Redesigning a nanobody against an HNH endonuclease

The target is an HNH endonuclease from Bacteroidota: MRKGISAKLKQQIALRANFRCEYCLLPDKVSFYNFHIDHIRSLKHGGSSEVDNLAYCCPDCNHFKGTDIGSYTIDDELVRFFNPRIELWKDNFEIINGLILSKTDIAKVTEQIFKFNDVDRVIFRIELIKLGLY

The starting binder is a nanobody of 119 residues: EVQLVESGGGVVQPGGSLRLSCAASGSIFIIREMAWYRQAPGKQRELVALILGGDITESADSVKGRFTISRVNAKDTVYLQMNSLRPEDTALYYCYMRILRSDGLGVYWGQGTLVTVSS

Modelled complex:
């Protein structure tokens, strides 16, 4: 039976992420629930539990990502999700009025599957921006 | 389906206190935000107070120092402690929550509970 991720390692991953979801940038302090440690390449698809395959992840992004590792563009090209260990968020995404806009195919498939721009997620980010919390 | 049920409204003299409660029931995965809104006759519905994770709360300026929003760790229940009530606090008070269900996100409102502050 593989051993789970230790509390010490979870804290190290949270600190590395500056206590924000590494996919949608939601701060953990606004959540009623603990954030997850996401296997970027999921265990189902042979991902490791090493720190270079782990991301700090809010409950929403964790829920929508599941064990998926990529999806198809509109042109039917298979593309992997954004990987916060090897890519810069700013190179792939931009925040405008609570929307997370995608600059690349990797960003687009990530945004769509993770549902970054579901209307209630956008409204919540707009509220957090007004409160100075996003 | 998710339902919000408010209680604790009533008639009280100026300077009095009331405690409103709201319980959520149904298919709840993640509660994202809890809040109280109010609507007085002829006015728009306004935020009274909200609570997020941690100790983060916000209140309307008109109620700061008098009203306190809180949540019990027993889950899915939010309170509004209303002290030093004034006639202008007379309104229908609505519970509000943003909730992720397994099949999507939603905003939920209670039916409202009436608070009347009069001599």
């Amino acid at each position: 039976m593989r051993k789970g991720i230790s509390a010490k390692l979870k804290q190290q991953i949270a600190l590395r992420a500056n206590f924000r979801c590494e996919y949608c940038l939601l701060p953990d302090k606004v959540s009623f629930y603990n954030f997850h440690i996401d296997h970027i390449r999921s265990l189902k698809h042979g991902g490791s539990s090493e720190v270079d395959n782990l991301a700090y992840c809010c409950p929403d992004c964790n829920h929508f990502k599941g064990t998926d590792i990529g999806s198809y563009t509109i042109d039917d090209e298979l593309v992997r999700f954004f990987n916060p260990r090897i890519e810069l968020w700013k190179d792939n995404f931009e925040i405008i009025n609570g929307l997370i806009l995608s600059k690349t195919d990797i960003a687009k498939v990530t945004e769509q599957i993770f549902k970054f721009n579901d209307v209630d997620r956008v409204i919540f980010r707009i509220e957090l921006i007004k409160l100075g919390l996003y | 389906e998710v339902q919000l049920v408010e209680s604790g409204g009533g008639v009280v003299q100026p300077g009095g206190s009331l405690r409103l409660s709201c319980a959520a029931s149904g298919s709840i995965f993640i509660i994202r935000e809890m809040a109280w809104y109010r609507q007085a006759p002829g006015k728009q519905r306004e935020l009274v107070a909200l609570i997020l994770g941690g100790d983060i709360t916000e209140s309307a300026d008109s109620v700061k120092g008098r009203f306190t929003i809180s949540r019990v760790n027993a889950k899915d229940t939010v309170y509004l402690q209303m002290n030093s009530l004034r006639p202008e606090d007379t309104a229908l008070y609505y519970c509000y929550m943003r909730i992720l269900r397994s099949d999507g996100l939603g905003v939920y409102w209670g039916q409202g509970t009436l608070v009347t502050v009069s001599s």

The site combines a hydrophobic surface, including target V30, F32, F124 and L131, with charged helical residues such as D60, D120, R121 and E127. All three of the binder's complementarity-determining regions (CDRs) reach it. Numbering runs sequentially along each chain, without an antibody scheme. All structures and binding effects here come from computed models of the complex, not from measurement. Each trial alters the current lead, the best design so far.

Trial 1 makes the changes L52F, G54E and L100V. In CDR2, L52 rests against target V30 and F124 and G54 grazes K29 and S31, while L100 in CDR3 brushes target D60, H63 and F64. Carrying these changes, the binder is predicted to bind far worse than the starting design. No reliable pose emerges, though phenylalanine may be too bulky for the space leucine fills.

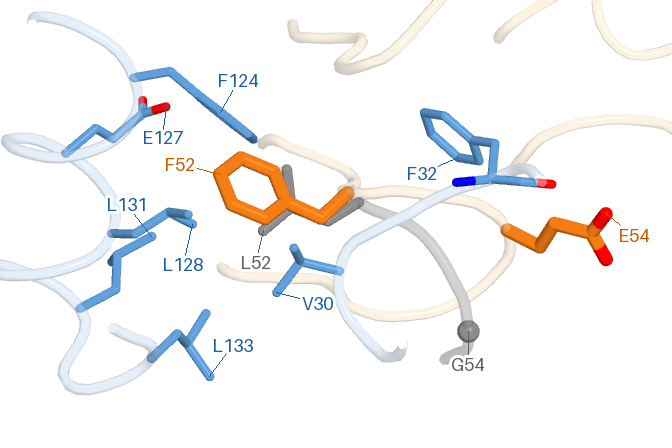
L52F and G54E are overlaid on the earlier pose near target V30 and F124, with old side chains gray, new ones orange and target residues blue. Only one of the repeated predictions is pictured each time, with dashes for its possible hydrogen bonds; some don't hold up in repeat predictions, and the text doesn't count them.

Trial 2 combines I31V, L52F and R98K. In CDR1, I31 lies against target F32 and makes a backbone hydrogen bond to Y33; in CDR3, R98 forms a salt bridge with target D120 and contacts I123 and F124. The modelled complex is likely far looser than with the current lead. Its geometry is uncertain, and although L52F recurs, it has not been tested alone.

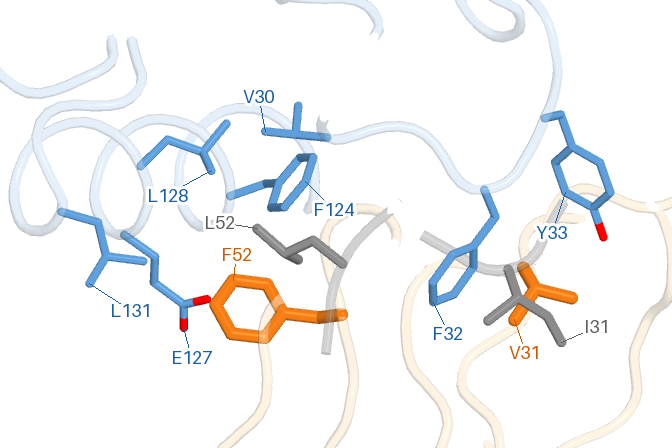
L52F and I31V are shown with target V30, F32, Y33 and F124.

Trial 3 introduces G53I and S102D. Binder G53 hydrogen-bonds to target V30, backbone to backbone, and S102 in CDR3 only grazes target H63. Calculations indicate that the pair strongly disfavors complex formation. The new contacts cannot be assigned, but a branched side chain might obstruct the close backbone approach that glycine allows.

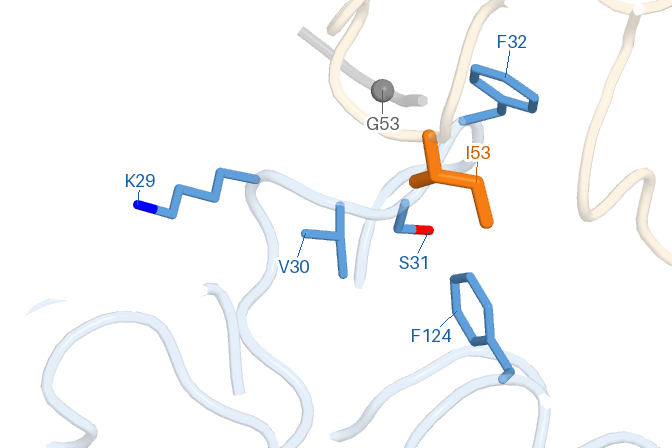
G53I is shown beside target K29, V30 and S31.

Trial 4 tests F29Y, L52I and G53S. F29 in CDR1 leans on target H63, while L52 and G53 both meet target V30. With these changes, predicted affinity falls sharply. No dependable pose results; possibly the CDR2 fit is sensitive even to modest differences in shape.

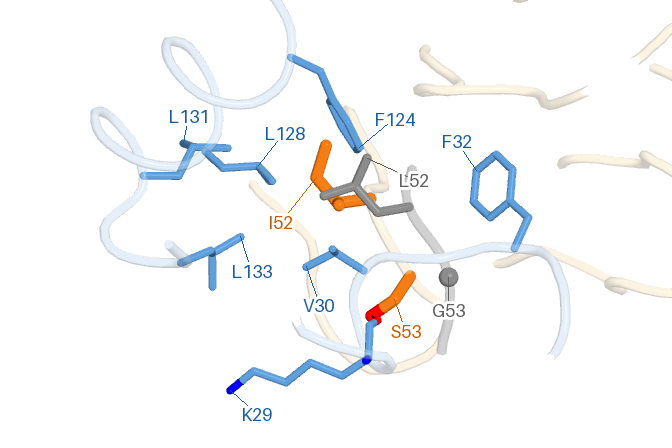
L52I and G53S are shown with target V30, F32 and F124.

Trial 5 pairs F29G with L100M, replacing the ring against target H63 and the leucine that skims D60, H63 and F64. The modelled interaction loses strength against the current lead. G29 makes a backbone hydrogen bond to target Y33, and M100 reaches target D120. However, the hydrogen bonds from G53 to target V30 and from G106 to target D120 disappear, as does the contact of R98 with target I123. Such scattered losses suggest that the binder shifts on the site.

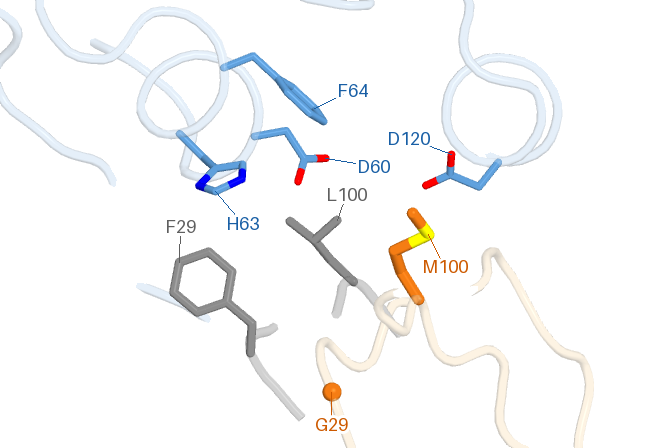
L100M and F29G are shown with target D60, H63, F64 and D120.

Trial 6 makes I30T, G54F and I56P. I30 in CDR1 touches target Y33 and P59; in CDR2, G54 is peripheral and I56 contacts target K29, V30 and L133. So changed, the binder is expected to bind far worse than the current lead. It cannot be placed with confidence, but loss of hydrophobic packing in two loops is a plausible cause.

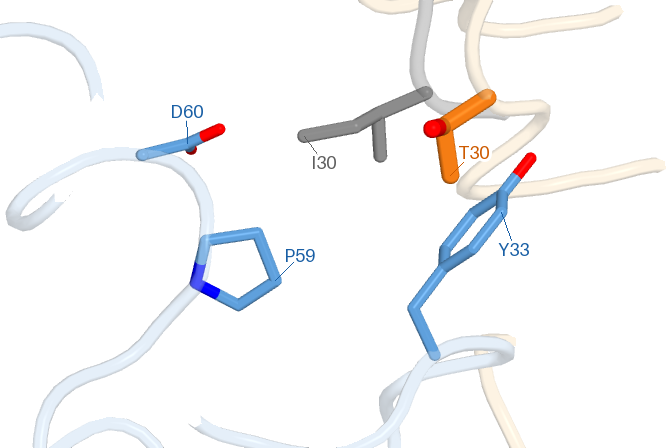
I30T is overlaid on the earlier pose beside target Y33, P59 and D60.

Trial 7 combines I30V, I31H and L100I. The two original isoleucines cover target F32, Y33 and P59, while L100 makes only glancing contact. The computed complex is likely much looser than with the current lead. No clear pose is found, though polar histidine may suit target F32 less well than isoleucine does.

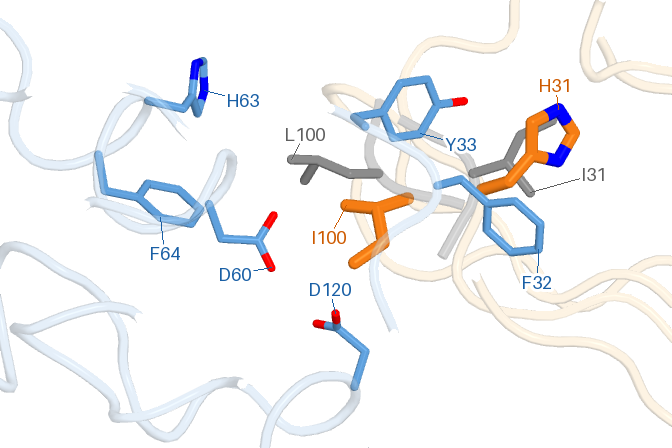
I31H and L100I are shown with target F32, Y33, H63 and F64.

Trial 8 alters CDR1 with I30W, R32F and M34I. Binder I30 meets target Y33 and P59, and M34 meets target F32. Binder R32 forms a salt bridge with target D60 and touches F124, but sits near the like-charged R121. By calculation, these changes strongly disfavor the complex. Its arrangement is unresolved; crowding or the loss of a polar partner for D60 could contribute.

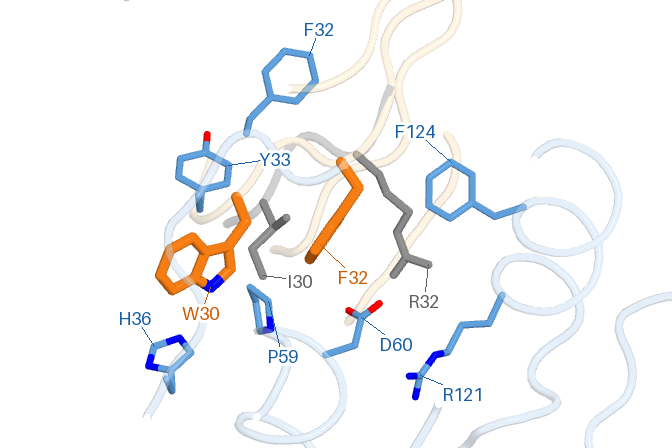
R32F and I30W are shown with target Y33, P59, D60 and F124.

Trial 9 introduces I30M and I56D, replacing the isoleucines that meet target Y33 and P59 and target K29, V30 and L133, respectively. Predicted affinity drops steeply. There is no trustworthy pose, but placing aspartate against valine and leucine would probably cost it favorable contact with water.

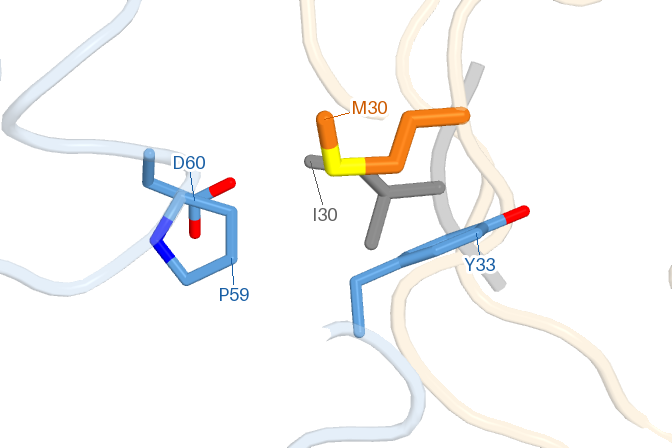
I30M is shown beside target Y33, P59 and D60.

Trial 10 tests R98F and S102W in CDR3, where R98 pairs with target D120 and S102 skims target H63. The modelled interaction is far weaker than that of the current lead. Without a settled pose, the effect of removing the charge cannot be separated from that of adding a large tryptophan.

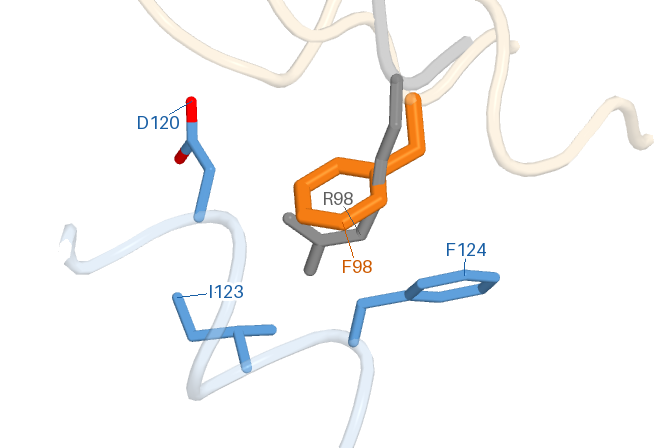
R98F is shown with target D120, I123 and F124.

Trial 11 pairs I30E with L50R. I30 lies on target Y33 and P59, and L50 in CDR2 just reaches target E127 and L131. Carrying both, the binder is predicted to bind far worse than the current lead, still the starting design. Its placement is uncertain, but either charge may be ill suited to these largely nonpolar neighbors.

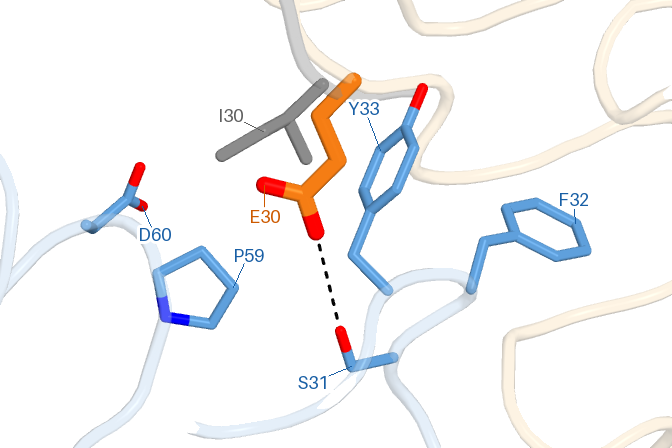
I30E is shown with target F32, Y33, P59 and D60.

Trial 12 makes R32Y, R101G and L105T. R32 pairs with target D60 close to R121; in CDR3, R101 has no lasting contact and L105 rests on target D120 and R121. The modelled complex is likely far tighter, and this variant becomes the current lead. Y32 hydrogen-bonds to target D60 and lies against it and F124, T105 hydrogen-bonds to target D120, and R98 adds a salt bridge with target E127. Keeping a partner for D60 while removing repulsion from R121 may explain the gain, although no change is isolated.

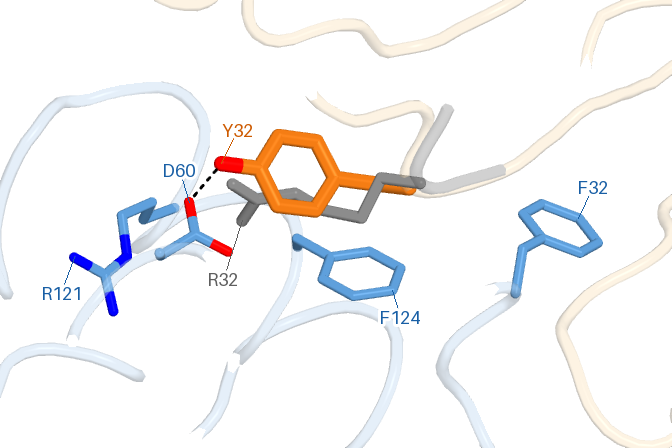
R32Y is shown with target D60, R121 and F124.

Trial 13 introduces Y32N and R98Y. Y32 engages target D60 and F124, while R98 bridges to target D120 and E127 and touches I123. Calculations indicate that the pair favors complex formation, and both changes are carried forward. N32 keeps the D60 hydrogen bond, and Y98 lies against target D120, R121 and F124. L100 settles onto target D60 and H63 and T105 onto F64, while T105 and G106 lose their hydrogen bonds to D120. Broader packing appears to outweigh the lost polar contacts.

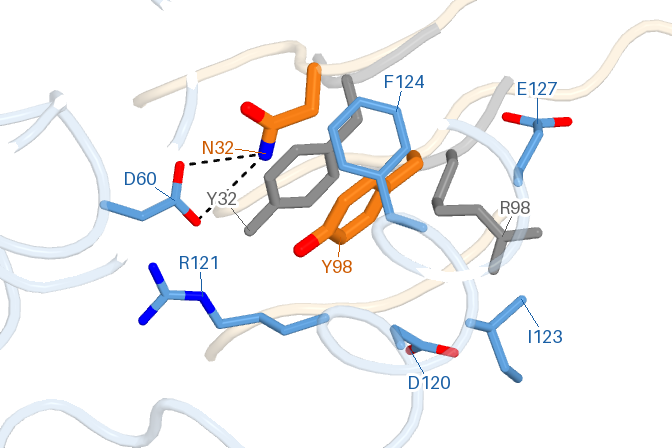
R98Y and Y32N are shown with target D60, D120, R121 and F124.

Trial 14 tests F29W and T105L, the latter restoring the original leucine. F29 touches target H63, and T105 touches target F64. Predicted affinity rises, making this the current lead. W29 stays on H63, and L105 spans target F64, D118 and R121, although N32 loses contact with target F124 and Y98 with R121. Either larger side chain may help by burying more surface.

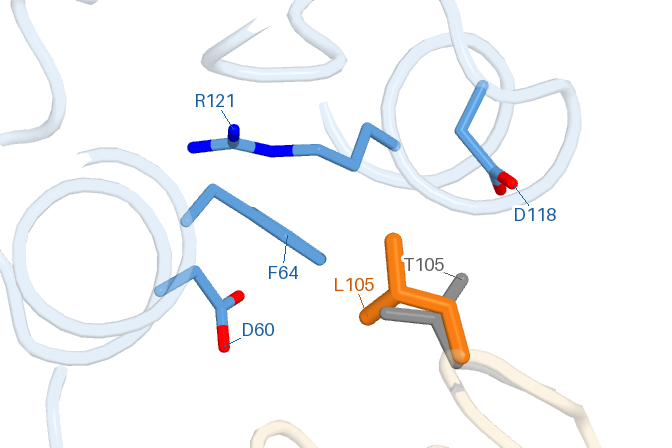
T105L is shown with target F64, D118 and R121.

Trial 15 combines I56P and G106S. I56 contacts target K29, V30 and L133, whereas G106 in CDR3 now only grazes target D120. The modelled interaction loses strength, and the current lead stands. P56 retains just a light touch on K29, S106 adds no firm contact, and binder I30 and L100 both lose their packing against target D60. Proline probably cannot cover the patch that isoleucine does.

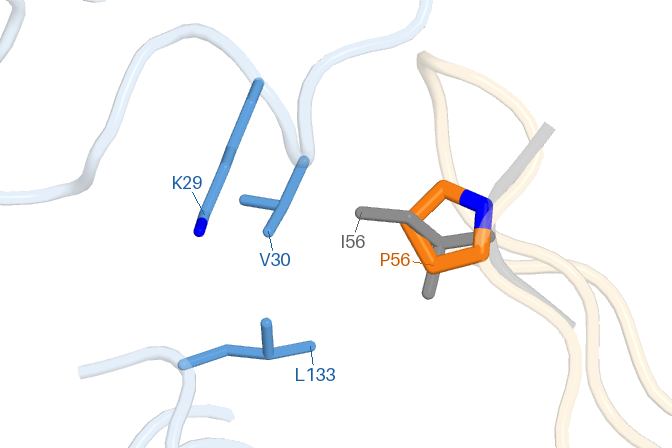
I56P is shown beside target K29, V30 and L133.

The best design overall comes from trial 14. It carries F29W, R32N, R98Y and R101G and is predicted, with a confidently modelled interface, to bind far better than the start.

Its sequence is: EVQLVESGGGVVQPGGSLRLSCAASGSIWIINEMAWYRQAPGKQRELVALILGGDITESADSVKGRFTISRVNAKDTVYLQMNSLRPEDTALYYCYMYILGSDGLGVYWGQGTLVTVSS

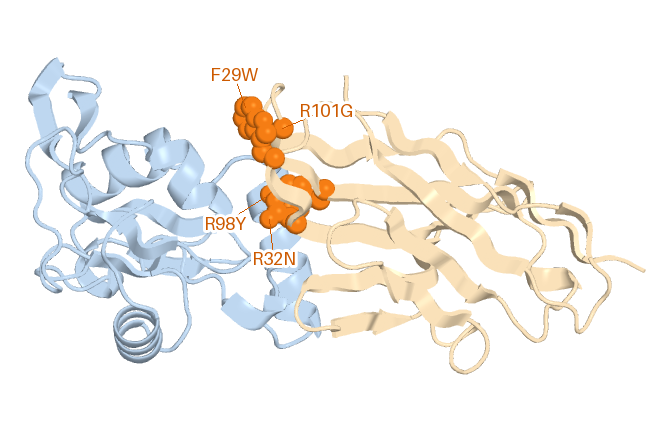
The final complex shows the target in pale blue and the binder in pale orange, with side chains that differ from the start as orange spheres.

The predictions favor a largely hydrophobic interface. Binder I30, I31 and M34, with framework R71, cover target F32, Y33 and P59. Aliphatic L52 and I56 flank target V30, and glycine at 53 bonds to its backbone. At binder position 32, the models favor a neutral hydrogen-bond donor for target D60, which avoids a positive charge near R121. They also favor an aromatic ring at 29 against target H63, tyrosine at 98 against target D120 and F124, and leucines at 100 and 105 around target F64.

The changes to avoid, on these predictions, are charges at binder positions 30, 50 and 56, proline at 56, and replacement of I30, I31, L52 or G53. Since every trial combined changes, these preferences are inferences from groups of substitutions.